# Designing a minibinder against ribosomal protein uL14

The target is uL14, a protein of the large ribosomal subunit. The site considered here consists of β-strands and nearby loops, including the end of the chain.

Target sequence: MEAIKADITQGLEKGSLITCADNTGARELKITSVMGYQGRKNRHPKAGLGDTITVSVTKGTPEMRRQVLEAVVVRQRKPIRRPDGTRVKFEDNAAVIIDDLGEPRGTEIKGPISREVAERYGTIASTATMIV

The starting minibinder, 94 residues long: DRIVSIRLYKDPEGYMVVKLRFKSGNVLEIGVKSEFFGQLATKIARQLNRLLRNLSPEELEEKVEIVEDEDFEEKDKEKFKEFLKKLKEIRERQ

Folding the sequences together gives this model.
Amino acid sequence: MEAIKADITQGLEKGSLITCADNTGARELKITSVMGYQGRKNRHPKAGLGDTITVSVTKGTPEMRRQVLEAVVVRQRKPIRRPDGTRVKFEDNAAVIIDDLGEPRGTEIKGPISREVAERYGTIASTATMIV
Amino acid sequence: DRIVSIRLYKDPEGYMVVKLRFKSGNVLEIGVKSEFFGQLATKIARQLNRLLRNLSPEELEEKVEIVEDEDFEEKDKEKFKEFLKKLKEIRERQ
Repeated sequence: MEAIKADITQGLEKGSLITCADNTGARELKITSVMGYQGRKNRHPKAGLGDTITVSVTKGTPEMRRQVLEAVVVRQRKPIRRPDGTRVKFEDNAAVIIDDLGEPRGTEIKGPISREVAERYGTIASTATMIV
Repeated sequence: DRIVSIRLYKDPEGYMVVKLRFKSGNVLEIGVKSEFFGQLATKIARQLNRLLRNLSPEELEEKVEIVEDEDFEEKDKEKFKEFLKKLKEIRERQ
């Protein structure tokens, strides 16, 4: 018997502006690419909760602005559907910046993250203050 | 980050929603169809418990608002009242 997984609608694409949820100094991120996308020819890649994305920092401290970095999506506005019939949505789309080893660059995550992200990324989970 | 308001409402799609606003400006909404509300309410309250620890029972009651719009029915009000009872019970065991 296979475990039933959450249904995560993926609606974030290249060019989307999202919140930076960590304390690195970045405030707003622009998605420049989606890693691991397996889309059809000529379709725009889309990302959702738990996906790793490449971003540029559009707002933040001078040190952070205009950097191109990797990040993991930790909140999304589109609902996620859990097997028990629960639907969860966040009021914003947000990501946390990760380093070359895939670990959070910041030391604190502001606001909630989804359980689906926490289950996949243990170091992000340990940095989070609330997991939904 | 501290919770500054808790709004309970029914959205246009028929979900019973718990909306939390934090001092930082972050917002979380968790919604469920009525058939799962009791199970979700307990899970939500337990998951949020550590953020609610900094609120006294009086503060919690003051920050909670049930928002009644045109789609709001009397049984929806009773379901939110039951959720608030469960939340209070969890808080009292702390």

On the target, the site takes in Arg75, Arg81 and the stretches from Asp84 to Asp92, Lys110 to Pro112 and Met130 to Val132. Every structure and outcome below comes from computation, not measurement.

Each step makes one or more substitutions in the incumbent, the best design so far, and these are carried forward only if the variant is predicted to improve on it. The starting design is the first incumbent, and it cannot be placed on the target with confidence.

## The binder's strands and first helix

Which direction does the predicted affinity for the target move with K33G+R50K?

Downward, so the starting design stays. K33G removes a positive side chain from the binder's strand 3, while R50K keeps the charge in helix 1 but gives up arginine's broader hydrogen-bonding group. Neither design has a reliable bound arrangement, so contacts cannot explain the loss, and it cannot be assigned to either substitution alone.

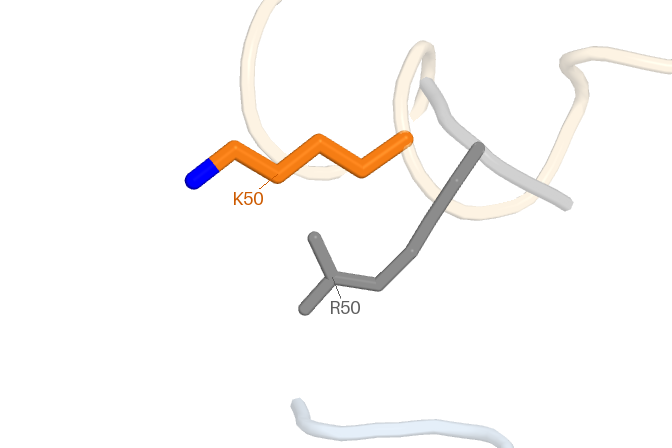
R50K is shown with the old binder laid onto the new pose, the old side chain gray and the new one orange; target residues are blue in close-ups, though none is near enough to appear here. These views use one predicted model apiece and draw its polar contacts as dashes; only those that persist from model to model count as bonds in the text.

What happens to binding in the Y15D variant?

Predicted binding stays about where it is, and the substitution is not kept. An aromatic ring in the binder's strand 2 gives way to a short, negative side chain. With both complexes uncertain, this says little about what the tyrosine might do in a well-defined interface.

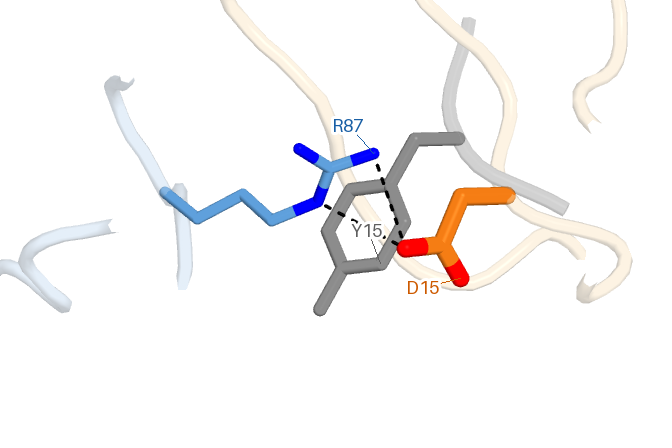
Y15D is shown with target Arg87.

Can you explain what G31K does to binding?

It is predicted to impair binding, so the binder keeps Gly31. Lysine puts a long, charged side chain at a strand 3 position that had none. Crowding or repulsion from this arginine-rich site is conceivable, but neither complex is defined well enough to tell.

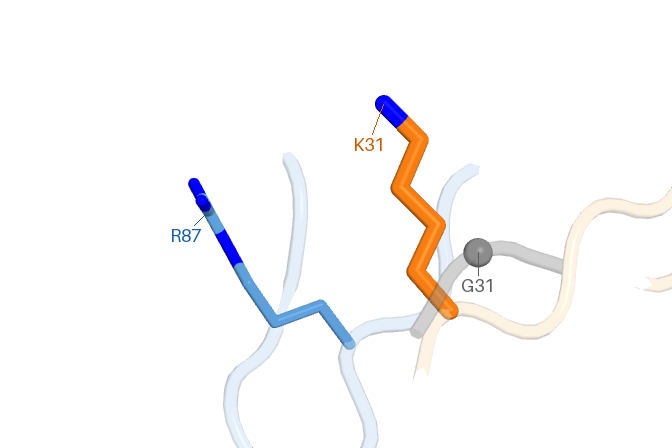
G31K is shown with target Arg87.

Is Q47L bad news for binding?

No, it is good news: predicted binding improves, and the variant becomes the incumbent. With glutamine at this helix 1 position, the binder has no dependable placement. With leucine it has one, in which Leu47 brushes target Val132. A nonpolar side chain plausibly suits that valine better than an amide does, although so light a contact may not explain the whole gain.

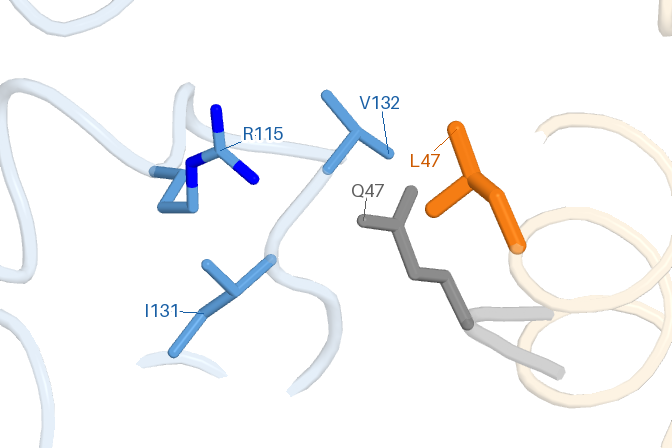
Q47L is shown with target Arg115, Ile131 and Val132.

## Along the target from Asp84 to Glu91

Relative to the incumbent, is the I30Q+K43N variant a tighter or a looser binder?

Much looser, by prediction, and it is set aside. In the incumbent, binder Ile30 grazes target Arg87 and Val88, while binder Lys43 lies against target Asp84 and forms a salt bridge with it. The variant can no longer be placed reliably. Neutral asparagine cannot make that salt bridge, and glutamine makes position 30 polar; either change, or both, could be responsible.

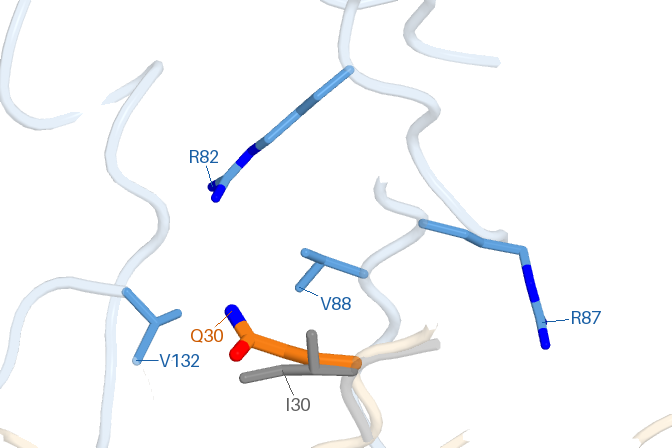
I30Q is shown with target Arg82, Arg87, Val88 and Val132.

Which way does the modelled affinity move with V32Y?

Hardly at all, so Val32 remains. This binder valine rests against target Thr86, whereas the tyrosine only skims target Gly85. The larger ring apparently finds nothing extra to hold, a reminder that more side-chain surface need not mean more useful contact.

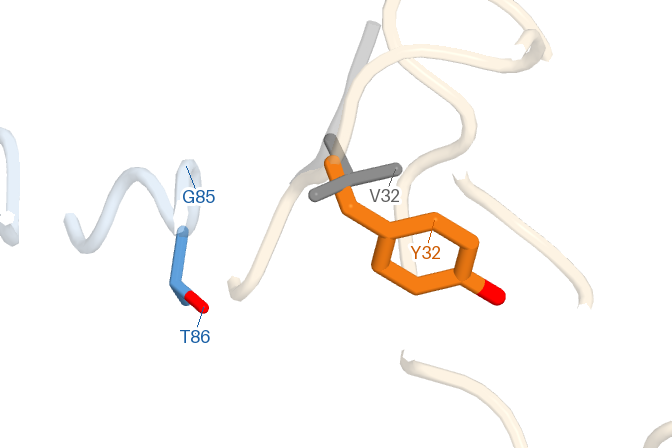
V32Y is shown with target Gly85 and Thr86.

What becomes of binding in the E29N+R91K variant?

It is predicted to go up, and both substitutions join Q47L in the incumbent. Binder Glu29 makes a backbone-to-backbone hydrogen bond with target Lys89, the kind that pairs neighbouring strands. Asn29 preserves it and also settles against that lysine. Binder position 91, in helix 3, has no lasting target contact as arginine or lysine. The contacts make E29N the likelier contributor, but no variant separates the two.

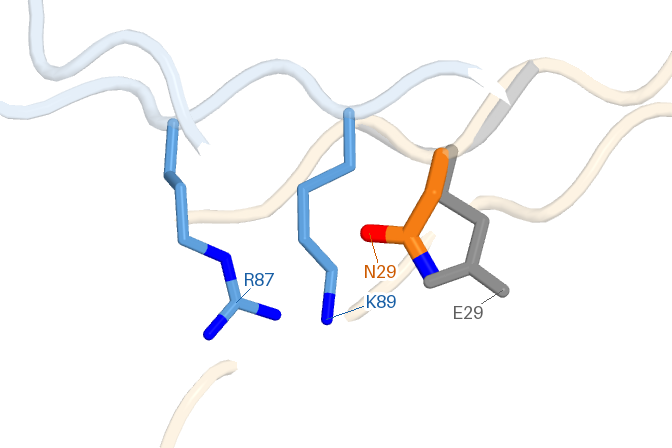
E29N is shown with target Arg87 and Lys89.

What does I30V do to binding?

It severely impairs predicted binding and is dropped. Binder Ile30 lightly contacts target Arg87, Val88 and Val132; valine, one carbon smaller, retains only the light contact with Arg87. Binder Leu47 now sits more firmly against target Val132, without making up the difference. Isoleucine's extra reach may matter to the fit, though such faint contacts do not fully explain so large a loss.

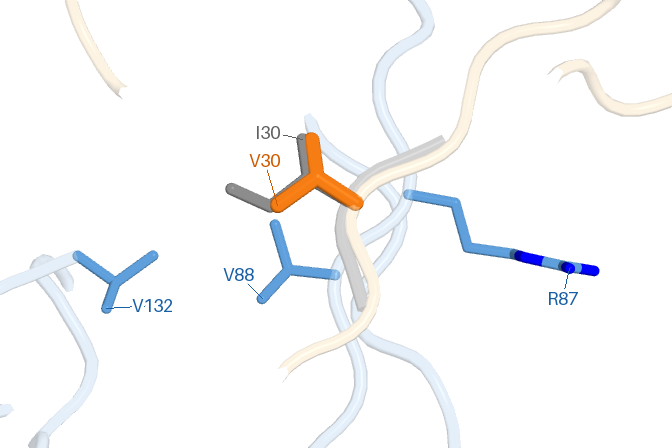
I30V is shown with target Arg87, Val88 and Val132.

May I ask whether V27L is bad news for binding?

Yes, the predicted loss is large, and Val27 stays. This binder valine lies against target Glu91, and their backbones share a hydrogen bond. Leucine keeps the packing but loses the bond. Valine branches close to the backbone and favors an extended strand, so it may hold the pairing geometry better than leucine does.

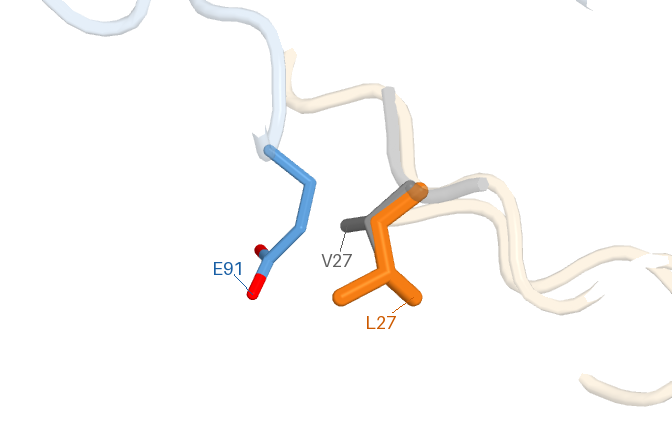
V27L is shown with target Glu91.

Does the G31Y variant bind more tightly or more loosely than the incumbent?

Far more loosely, according to the prediction, so it is discarded. Binder Gly31 forms a main-chain hydrogen bond with the backbone of target Arg87, while the tyrosine variant has no trustworthy placement. Since lysine also fares worse here, a reasonable inference is that the close approach of the strands leaves little room for a large side chain, whether charged or aromatic.

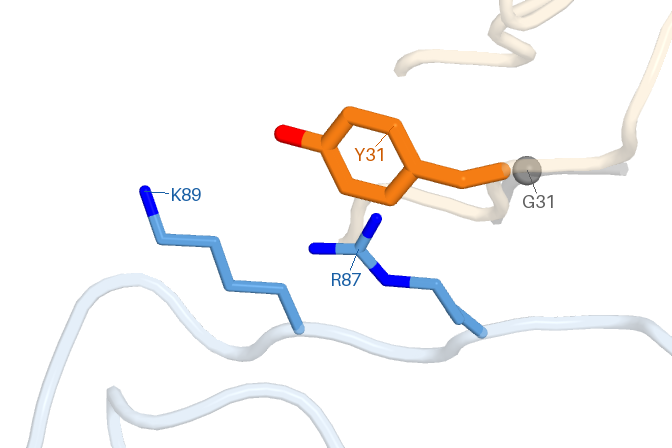
G31Y is shown with target Arg87 and Lys89.

## Side chains around target Asp84 and Arg87

In which direction does the computed affinity move with L40F?

Sharply downward, and the incumbent stands. Leu40, in the binder's helix 1, leans against target Asp84. With phenylalanine there, the bound arrangement becomes uncertain. Both side chains are hydrophobic, which suggests that the trouble lies in the size or rigid shape of the ring.

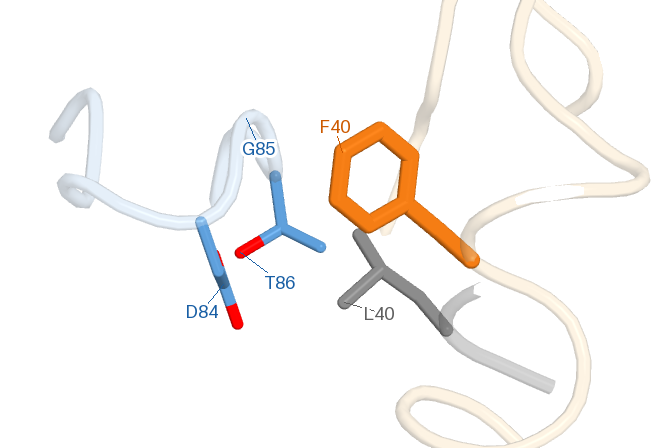
L40F is shown with target Asp84, Gly85 and Thr86.

What happens to binding with I30Y?

It is expected to go down, so Ile30 is retained. The binder trades isoleucine's glancing contacts with target Arg87, Val88 and Val132 for closer packing against Thr86 and Val88. That closer packing does not explain the decline. Together with I30V, the result suggests a position that needs a particular shape, poorly matched by either the smaller or the larger replacement.

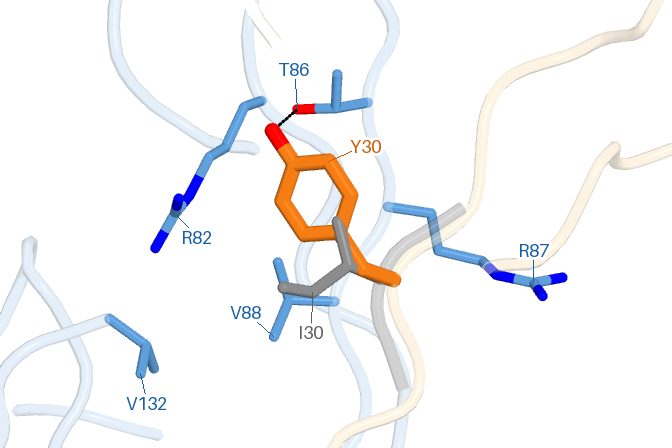
I30Y is shown with target Arg82, Thr86, Arg87, Val88 and Val132.

How does Y15Q+I30E affect binding?

It greatly impairs modelled binding, and neither substitution is kept. In the incumbent, binder Tyr15 rests on target Arg87, and binder Ile30 skims target Arg87, Val88 and Val132. The variant has no dependable placement. Putting a charge beside the valines could be costly, as could removing the ring from the arginine. The neutral Y15D result does not settle which, because it comes from a design without a defined interface.

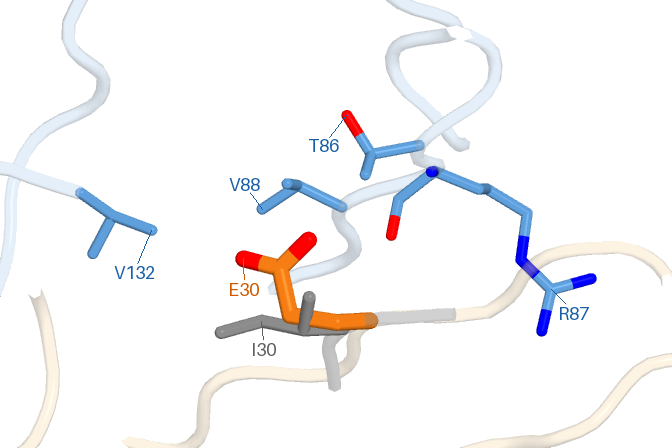
I30E is shown with target Thr86, Arg87, Val88 and Val132, the variant laid onto the earlier design's pose.

## The surface around target Pro112

Would N26V be bad news for binding?

No, it is very good news: predicted binding rises greatly, and this variant takes over as the incumbent. Binder Asn26 already sits against target Pro112. Valine keeps that contact and adds packing against target Arg75.

Other contacts appear too. Binder Phe22 meets target Pro112, binder Lys19 forms a salt bridge with target Glu91, and binder Asn29 hydrogen-bonds to the same glutamate. Valine suits both a strand and the nonpolar ring of a proline, so it may seat this whole part of the binder more snugly.

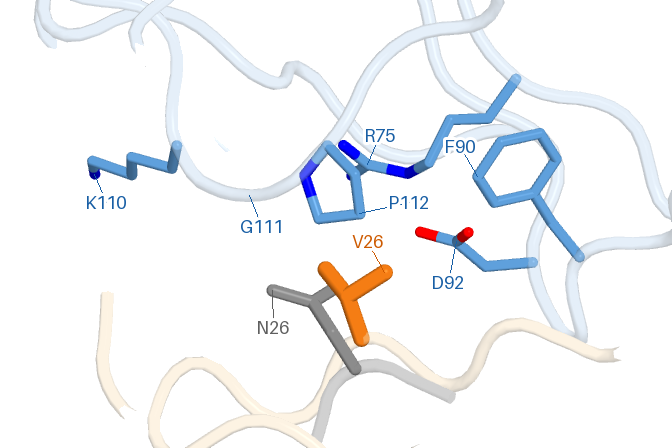
N26V is shown with target Arg75, Phe90, Asp92, Lys110, Gly111 and Pro112.

## Helix 1, a binder loop and strand 3

Compared with the incumbent, is the L40Q variant tighter or looser?

Neither; its predicted affinity is about the same, and Leu40 stays. In this incumbent, the binder leucine makes only slight contact with target Asp84 and Thr86, and glutamine just reaches Asp84. Set beside L40F, this suggests that the position tolerates polarity better than a bulky ring, although the two steps start from different incumbents.

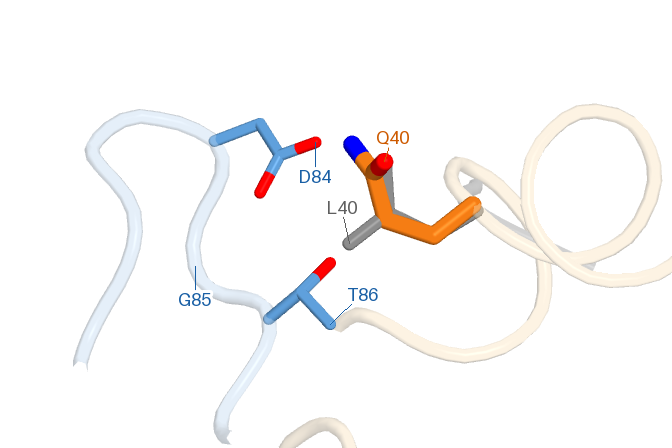
L40Q is shown with target Asp84, Gly85 and Thr86.

Where does the predicted affinity go with D69N?

Essentially nowhere, and the substitution is not carried forward. Position 69 lies in a binder loop and makes no persistent contact with the target as either aspartate or asparagine. Removing a charge away from the interface, while keeping a similar shape, plausibly changes little that the target encounters.

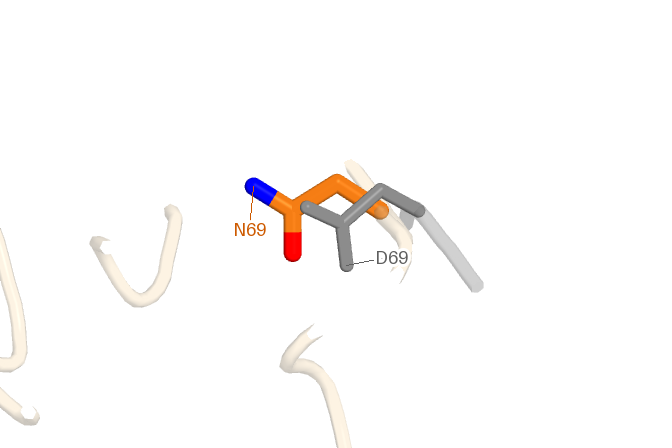
D69N is shown, with no target residue near enough to be drawn.

What happens to binding in the I30Q+K43R variant?

It is predicted to fall, leaving the incumbent in place. Binder Ile30 here only grazes target Arg87, whereas Gln30 presses against target Thr86 and Val88. Meanwhile, the salt bridge from binder Lys43 to target Asp84 dwindles to a faint contact with Arg43, so keeping a charge does not guarantee keeping its interaction.

The loss is milder than with I30Q+K43N, perhaps because the positive charge survives. However, the incumbents differ, and neither step isolates a substitution.

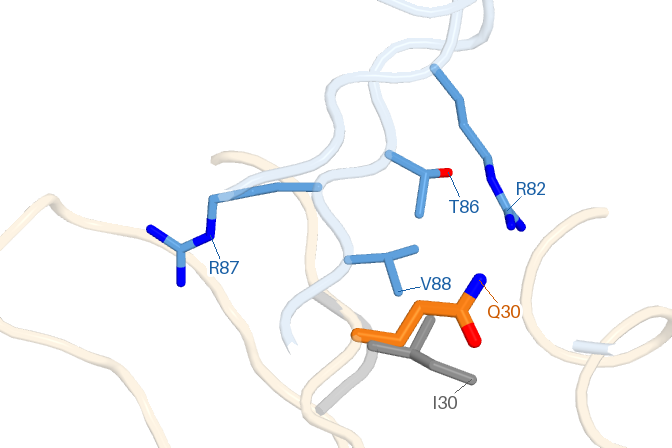
I30Q is shown with target Arg82, Thr86, Arg87 and Val88.

## The interface as a whole

The best design overall carries N26V+E29N+Q47L+R91K. It is predicted to bind far better than the starting design, and its interface is modelled with confidence.

Its sequence: DRIVSIRLYKDPEGYMVVKLRFKSGVVLNIGVKSEFFGQLATKIARLLNRLLRNLSPEELEEKVEIVEDEDFEEKDKEKFKEFLKKLKEIKERQ

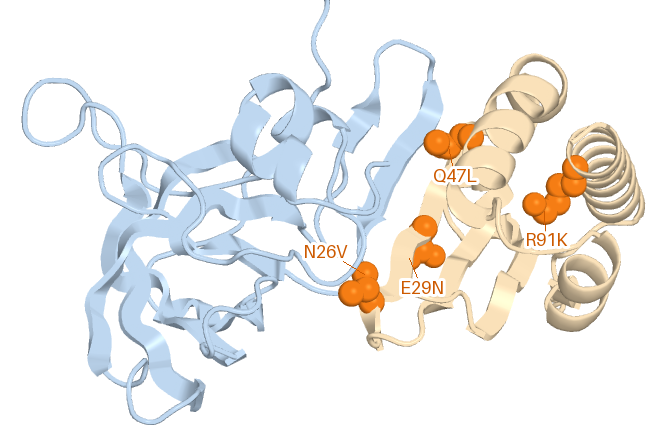
The whole final complex is shown with the target pale blue, the binder pale orange and the side chains that differ from the start as orange spheres.

The predictions favor a binder that pairs a strand with the target. Binder Val27, Asn29 and Gly31 make backbone hydrogen bonds with target Glu91, Lys89 and Arg87, respectively. Valine is preferred over leucine at 27, and glycine over large side chains at 31. Asparagine at 29 also offers a hydrogen bond to target Glu91, though its benefit is seen only together with R91K.

Nonpolar side chains flank this pairing. The clearest gain comes from a compact valine at binder position 26, against target Arg75 and Pro112. Leucine is favored over glutamine at binder position 47, and isoleucine at 30 fares better than every variant tried there, despite its light contacts. Binder Val32 and Ile44 meet target Thr86. Binder Phe22 covers target Pro112 and Met130, binder Leu28 meets target Phe90 and Val132, and binder Leu51 meets target Met130 and Val132. Positions 22, 28, 44 and 51 are never varied, so their roles rest on the modelled structure alone.

Complementary charges complete the interface. Binder Lys43 pairs with target Asp84, and binder Lys19 with target Glu91. Binder Asp11 and Glu13 form salt bridges with target Arg87, with binder Tyr15 lying against it, while binder Arg50 hydrogen-bonds to the backbone of target Ile131.

The predictions argue against disturbing the paired strand, shrinking or enlarging Ile30, or placing a bulky ring at binder position 40. They also favor keeping Lys43, though that evidence comes only from paired substitutions.